# Editing a minibinder against a PIN domain ribonuclease

The target is the ribonuclease PIN domain-containing protein from Candidatus Verstraetearchaeota archaeon.

Target sequence: MCDEIYVLDTSAILYGVNVGELSGKVVMSRRASNEVISKREILDFYVSVGKIEVIDPCEAHVKRILEVAKATGDLPYLTEADVDTLALALRYLEEGKKVTLISDDFSVQNVARKVGIPYKPIATQGIKYEISWVVYCPGCKAVYVKAGKIGVCPRCGHVLSRKAIKKLKLRS

Starting binder sequence: QSIFERYKNREGLYEEIDYLLSRLEKKGIDVKAFLRYYKYFKEEKNDEGLKDIISVLYEFLNQ

Every structure and every effect on binding described here comes from computation, not from experiment.

## Tyr40→Ile

Does Tyr40→Ile, in the binder's second helix, reduce its affinity for the target?

Result: No, predicted affinity increases over the starting design. Tyrosine rests against the target's Glu41, whereas the shorter isoleucine only grazes it. The binder also settles differently, bringing its Glu44 near that same target glutamate. Less packing and two neighbouring negative charges would ordinarily be drawbacks, so these contacts do not explain the gain. This variant becomes the reference, the design on which further edits are made and against which they are judged.

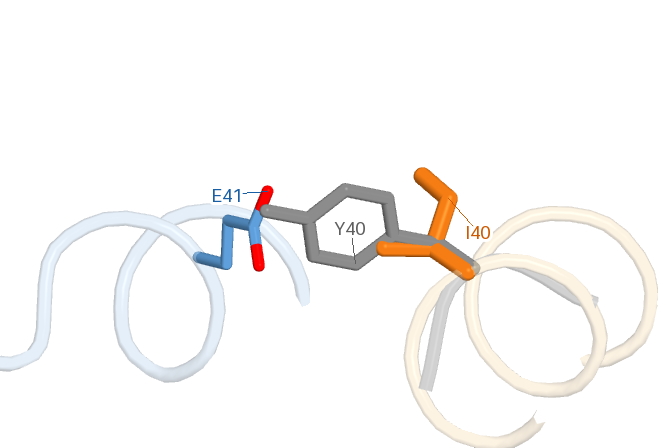
Tyr40→Ile beside the target's Glu41, with the old side chain in gray, the new one in orange and target residues in blue. Each close-up shows one of several predicted models, with close polar atoms joined by dashes; the text counts only contacts that most of the models share.

## Asp52→Ala

How does predicted affinity change with Asp52→Ala, in the binder's third helix?

Result: It rises sharply. Aspartate lies against the target's Tyr46 alone; after some repositioning of the binder, alanine touches both Phe45 and Tyr46. Burying a charged group against aromatic rings costs it favorable interactions with water. A methyl group avoids that cost and probably lets the helix sit more snugly. Ala52 joins Ile40 in the reference.

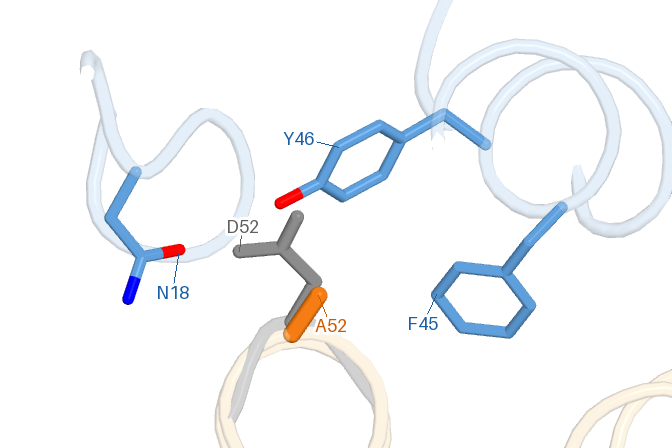
Asp52→Ala with the target's Asn18, Phe45 and Tyr46.

## Glu59→Gln

Is binding better after Glu59→Gln, near the end of the binder's third helix, or not?

Result: Not better; predicted binding is essentially unchanged. Glutamate lies along the target's Lys51 and forms a salt bridge with it. With the binder somewhat repositioned, neutral glutamine instead hydrogen-bonds to Lys51 and to the backbone of the target's Gly20 and Leu22. The new bonds may simply offset the lost charge pair. The reference keeps Glu59.

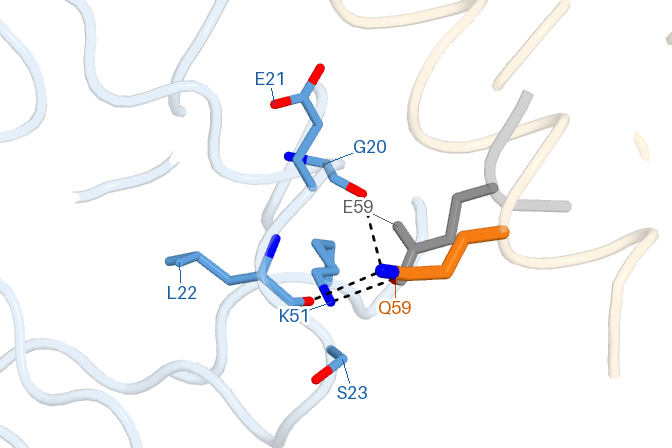
Glu59→Gln with the target's Gly20, Glu21, Leu22, Ser23 and Lys51.

## Glu59→Phe

Does Glu59→Phe weaken the binder's hold on the target?

Result: No, affinity is predicted to increase. The salt bridge disappears and the binder adjusts, with the ring lying against the target's Ser23 and Lys51. Lysine has a long hydrocarbon stem beneath its charged tip, and covering such a surface may be worth more here than pairing the charge. Phe59 is carried into the reference.

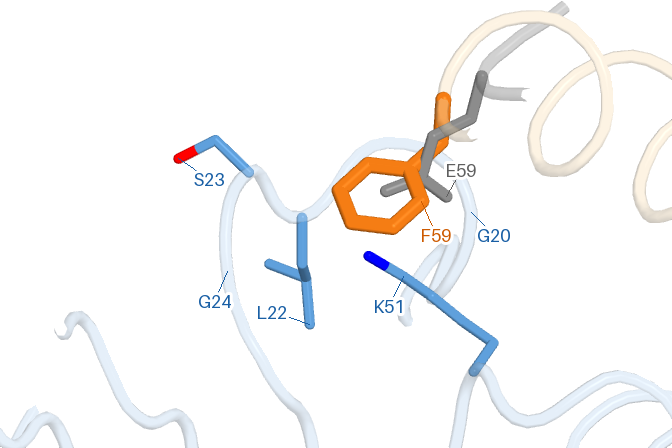
Glu59→Phe with the target's Gly20, Leu22, Ser23, Gly24 and Lys51.

## Lys51→Arg

What happens to predicted affinity with Lys51→Arg, in the binder's third helix?

Result: It holds steady. The binder's Lys51, distinct from the target lysine of the same number, has no consistent contact with the target, and neither does arginine. Exchanging one positive side chain for another leaves the interface with little to respond to. The reference stands.

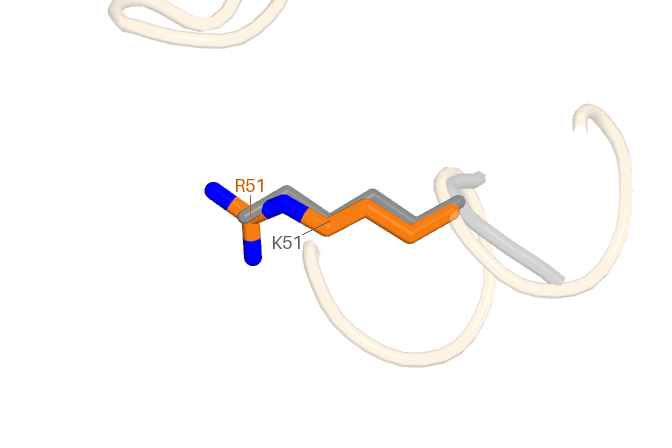
Lys51→Arg on the binder, with no target residue near enough to show.

## Tyr37→Asn

Is binding better after Tyr37→Asn, in the binder's second helix?

Result: No, it is predicted to be much worse. Tyrosine lies across the target's Asp44 and Phe45. Asparagine keeps Phe45, loses Asp44 and hydrogen-bonds to the target's Ser48. As the binder moves, its Asn46 also bonds to the target's Glu41. These polar links apparently cannot replace the broad face of a ring, and Tyr37 stays.

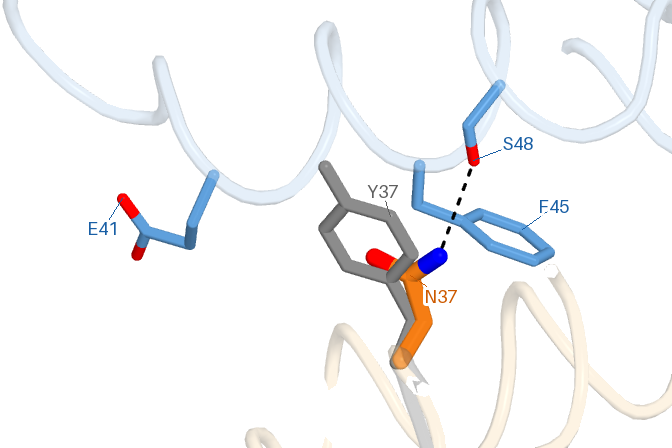
Tyr37→Asn with the target's Glu41, Phe45 and Ser48.

## Glu5→Arg

Does Glu5→Arg, in the binder's N-terminal loop, lower affinity?

Result: No, predicted affinity stays about level. The edit reverses a charge, which could matter greatly within an interface, but neither side chain makes lasting contact with the target. The edit is not kept.

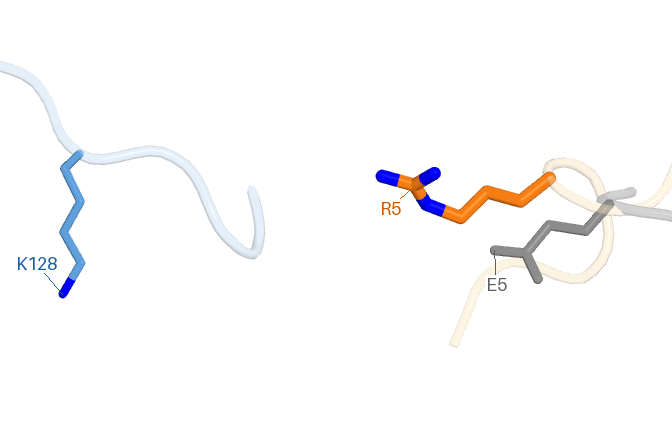
Glu5→Arg with the target's Lys128.

## Phe59→Ile

How does predicted affinity respond to Phe59→Ile?

Result: It falls. The binder's placement alters, and isoleucine meets the target's Gly20 instead of Ser23 and Lys51. Both side chains are hydrophobic, so that property alone is not enough. The reach and flat shape of phenylalanine probably suit this surface better than a short, branched group. The reference retains Phe59.

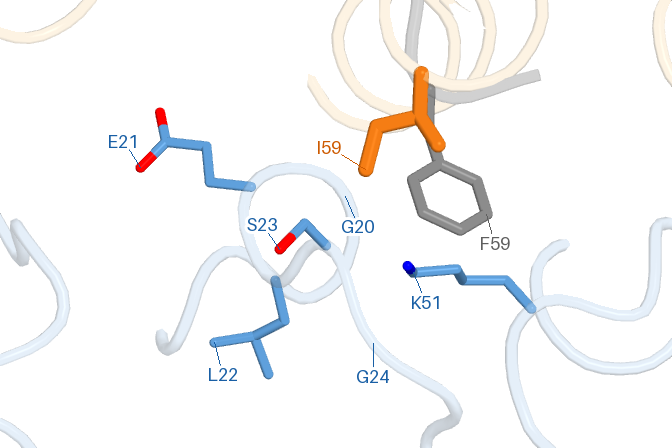
Phe59→Ile with the target's Gly20, Glu21, Leu22, Ser23, Gly24 and Lys51.

## Ser55→Thr

Does Ser55→Thr, in the binder's third helix, make binding better, or not?

Result: Not better; the prediction is about the same. Serine touches the target's Gly20. Threonine, with one more methyl group and some movement of the binder, reaches the target's Glu21 as well. There seems to be room for the methyl but little reward for it, so Ser55 remains.

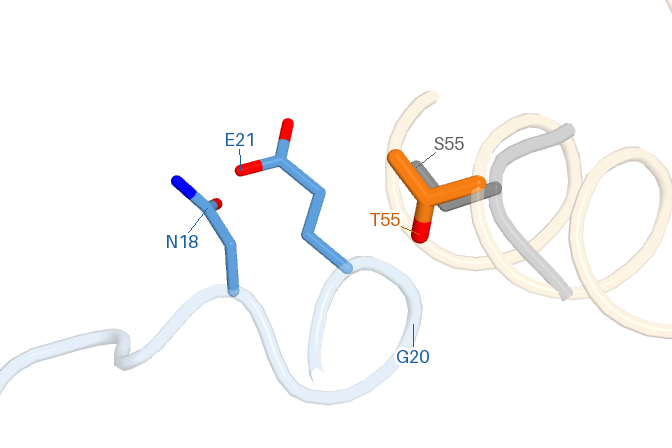
Ser55→Thr with the target's Asn18, Gly20 and Glu21.

## Ala52→Arg

Does Ala52→Arg reduce the binder's affinity?

Result: Yes, predicted affinity drops steeply. Alanine fits against the target's Phe45 and Tyr46. With arginine, the binder docks in a different arrangement, and the long side chain only brushes the target's Asp44, Phe45 and Ser48. Both aspartate and arginine fare far worse than alanine, suggesting that this spot favors something small and uncharged, although size and charge have not been separated. Ala52 stays.

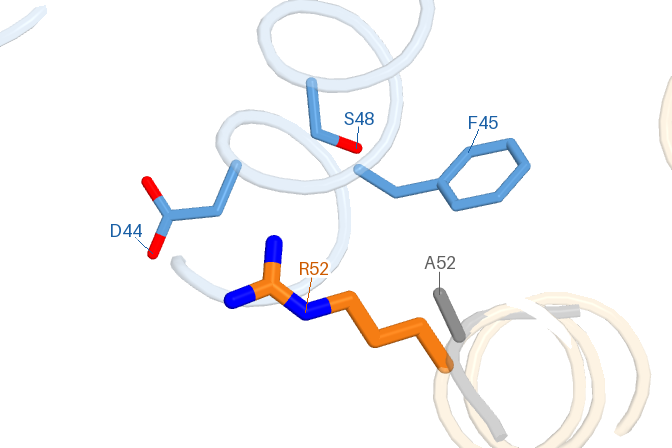
Ala52→Arg with the target's Asp44, Phe45 and Ser48.

## Tyr37→Arg

What change in predicted affinity follows Tyr37→Arg?

Result: It falls a long way. The binder moves, yet arginine touches the same target residues as tyrosine, Asp44 and Phe45, so the contacts alone do not account for the loss. No salt bridge to Asp44 appears, and a flexible, charged chain may cover Phe45 less well than a rigid ring does. The reference is unchanged.

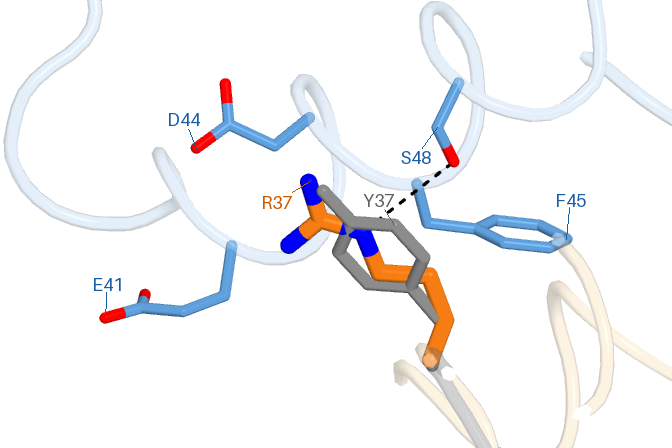
Tyr37→Arg with the target's Glu41, Asp44, Phe45 and Ser48.

## Tyr37→Trp

Is binding better with Tyr37→Trp, or not?

Result: It is predicted to be worse, though by less than with asparagine or arginine. Tryptophan preserves the contacts with the target's Asp44 and Phe45, extends to Glu41 and hydrogen-bonds to Ser48. More contacts need not mean a better fit. Aromatic character may limit the loss, while the larger ring system may nudge the binder into a less favorable position. Tyr37 is retained.

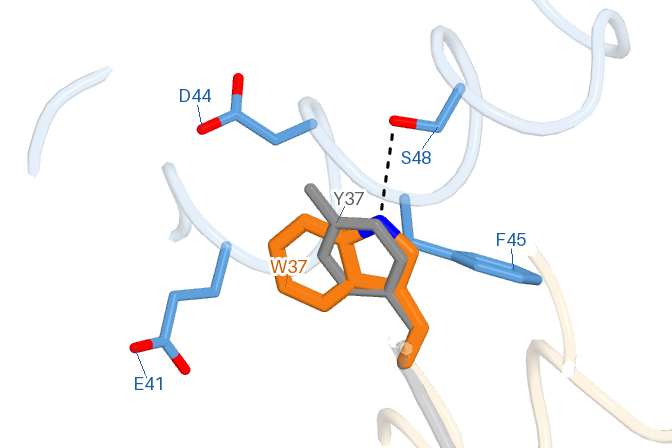
Tyr37→Trp with the target's Glu41, Asp44, Phe45 and Ser48.

## Tyr37→Val

Does Tyr37→Val cost the binder affinity?

Result: Yes, the predicted loss is large. The modelled complex is too uncertain to say what valine touches in place of the target's Asp44 and Phe45. Valine is plausibly too short to span them, and its branching near the backbone is less suited to a helix, but no reliable structure supports either explanation. The reference keeps tyrosine.

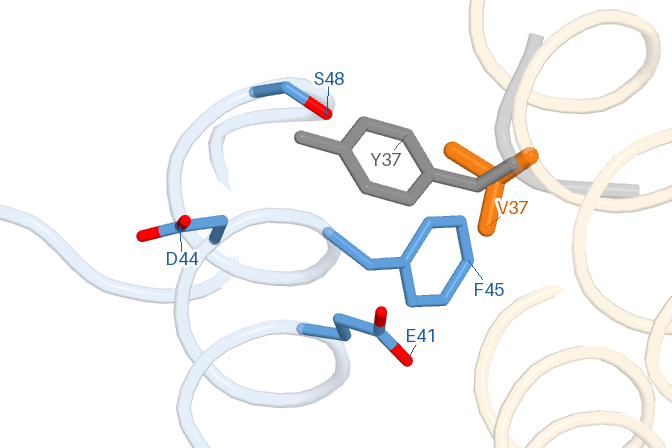
Tyr37→Val with the target's Glu41, Asp44, Phe45 and Ser48.

## Val56→Phe

Which way does predicted affinity move with Val56→Phe, in the binder's third helix?

Result: It falls sharply. Valine nestles against the target's Phe45, Tyr46 and Lys51. Phenylalanine gives up Tyr46 while adding the target's Gly20 and Val49, and the binder's Phe59 also reaches Gly20 as the helix moves. The neighbours pay for this: the binder's Ala52 loses the target's Phe45 and Tyr46, and its Ser55 loses Gly20. The bulky ring seems to wedge that stretch of helix away from the surface. Val56 stays.

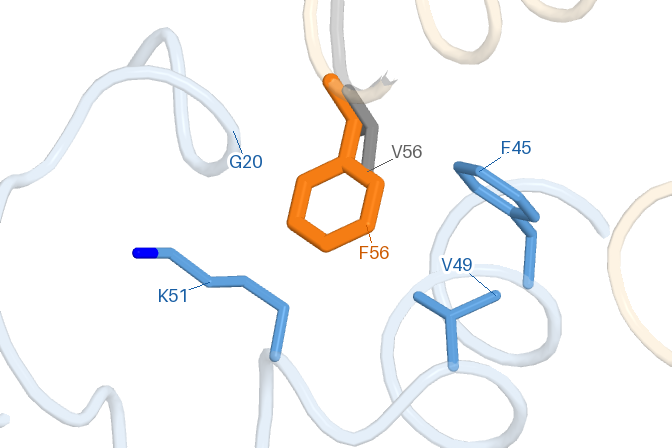
Val56→Phe with the target's Gly20, Phe45, Val49 and Lys51.

## Ser2→Pro

Is binding any better after Ser2→Pro, in the binder's N-terminal loop?

Result: No, predicted binding is practically unchanged. Neither residue has a persistent contact with the target. Proline restricts the backbone, but so near the end of the chain this seems to matter little to the interface. The reference keeps Ser2.

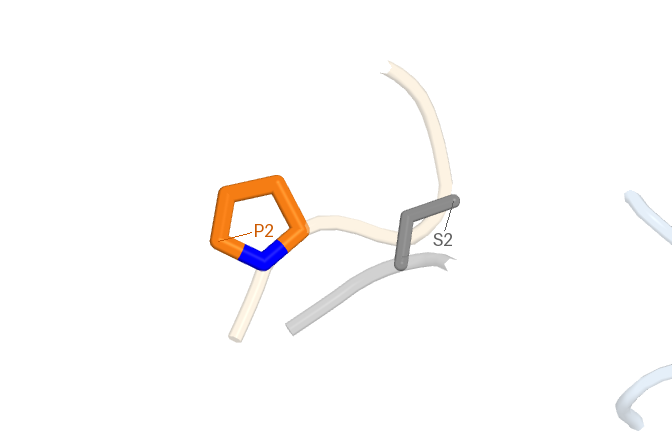
Ser2→Pro on the binder, with no target residue within drawing range.

## Tyr37→Thr

Does Tyr37→Thr reduce affinity for the target?

Result: Yes, predicted affinity decreases greatly. Threonine still touches the target's Phe45 but no longer reaches Asp44. It offers a hydroxyl group, as tyrosine does, without the ring or the length. Every non-aromatic replacement tried here loses heavily, which points to the ring as the likely key feature. Tyr37 remains.

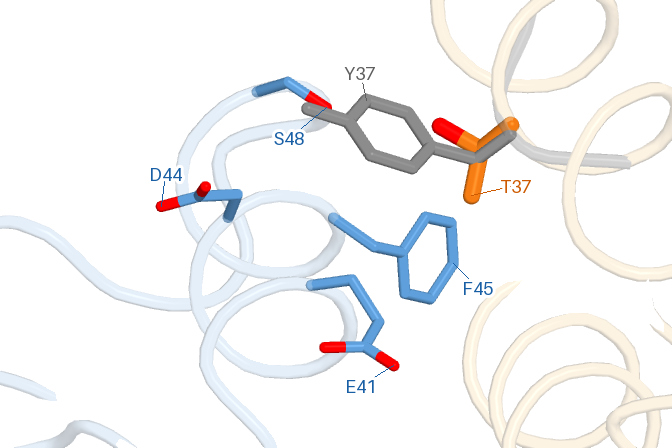
Tyr37→Thr with the target's Glu41, Asp44, Phe45 and Ser48.

## The resulting design

The best design overall carries Tyr40→Ile + Asp52→Ala + Glu59→Phe. It is predicted to bind far better than the starting binder, and its interface is modelled with confidence.

Final binder sequence: QSIFERYKNREGLYEEIDYLLSRLEKKGIDVKAFLRYYKIFKEEKNDEGLKAIISVLYFFLNQ

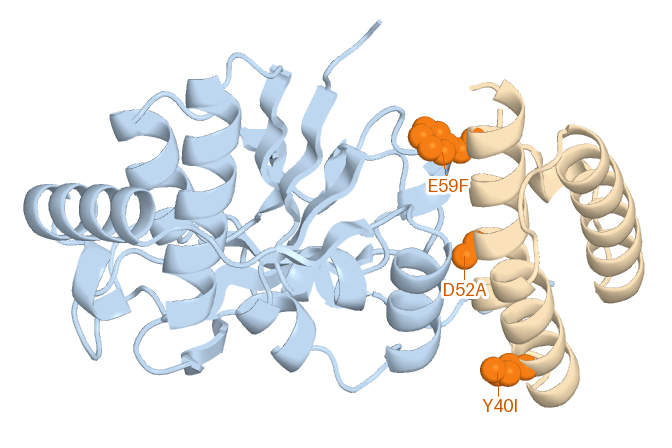
The whole final complex, with the target in pale blue, the binder in pale orange and the side chains that differ from the start as orange spheres.

## What this target wants from a binder

The predictions favor a close, largely nonpolar fit around the target's Phe45 and Tyr46, supplied by the binder's second and third helices. On the binder, they favor an aromatic ring at position 37, with tyrosine ahead of tryptophan; tiny, uncharged alanine at 52; compact valine at 56; and phenylalanine at 59, against the target's Ser23 and Lys51. Isoleucine is preferred to tyrosine at 40 for reasons that remain unclear, while serine and threonine serve about equally at 55.

The binder's Phe34, Phe41 and Ile53 also surround the target's Phe45, its Ala33 meets the target's Ser48, and its Glu48 forms a salt bridge with the target's Lys39. None of these is varied, so their importance is inferred from the modelled structure alone.

The predictions argue against non-aromatic residues at binder position 37, long or charged ones at 52, a bulky ring at 56, and trading the ring at 59 for isoleucine. The edits tried at binder positions 2, 5 and 51 make little difference. Extra hydrogen bonds or contacts are no guarantee of a predicted gain, especially when they come at the expense of the close fit around the target's two aromatic rings.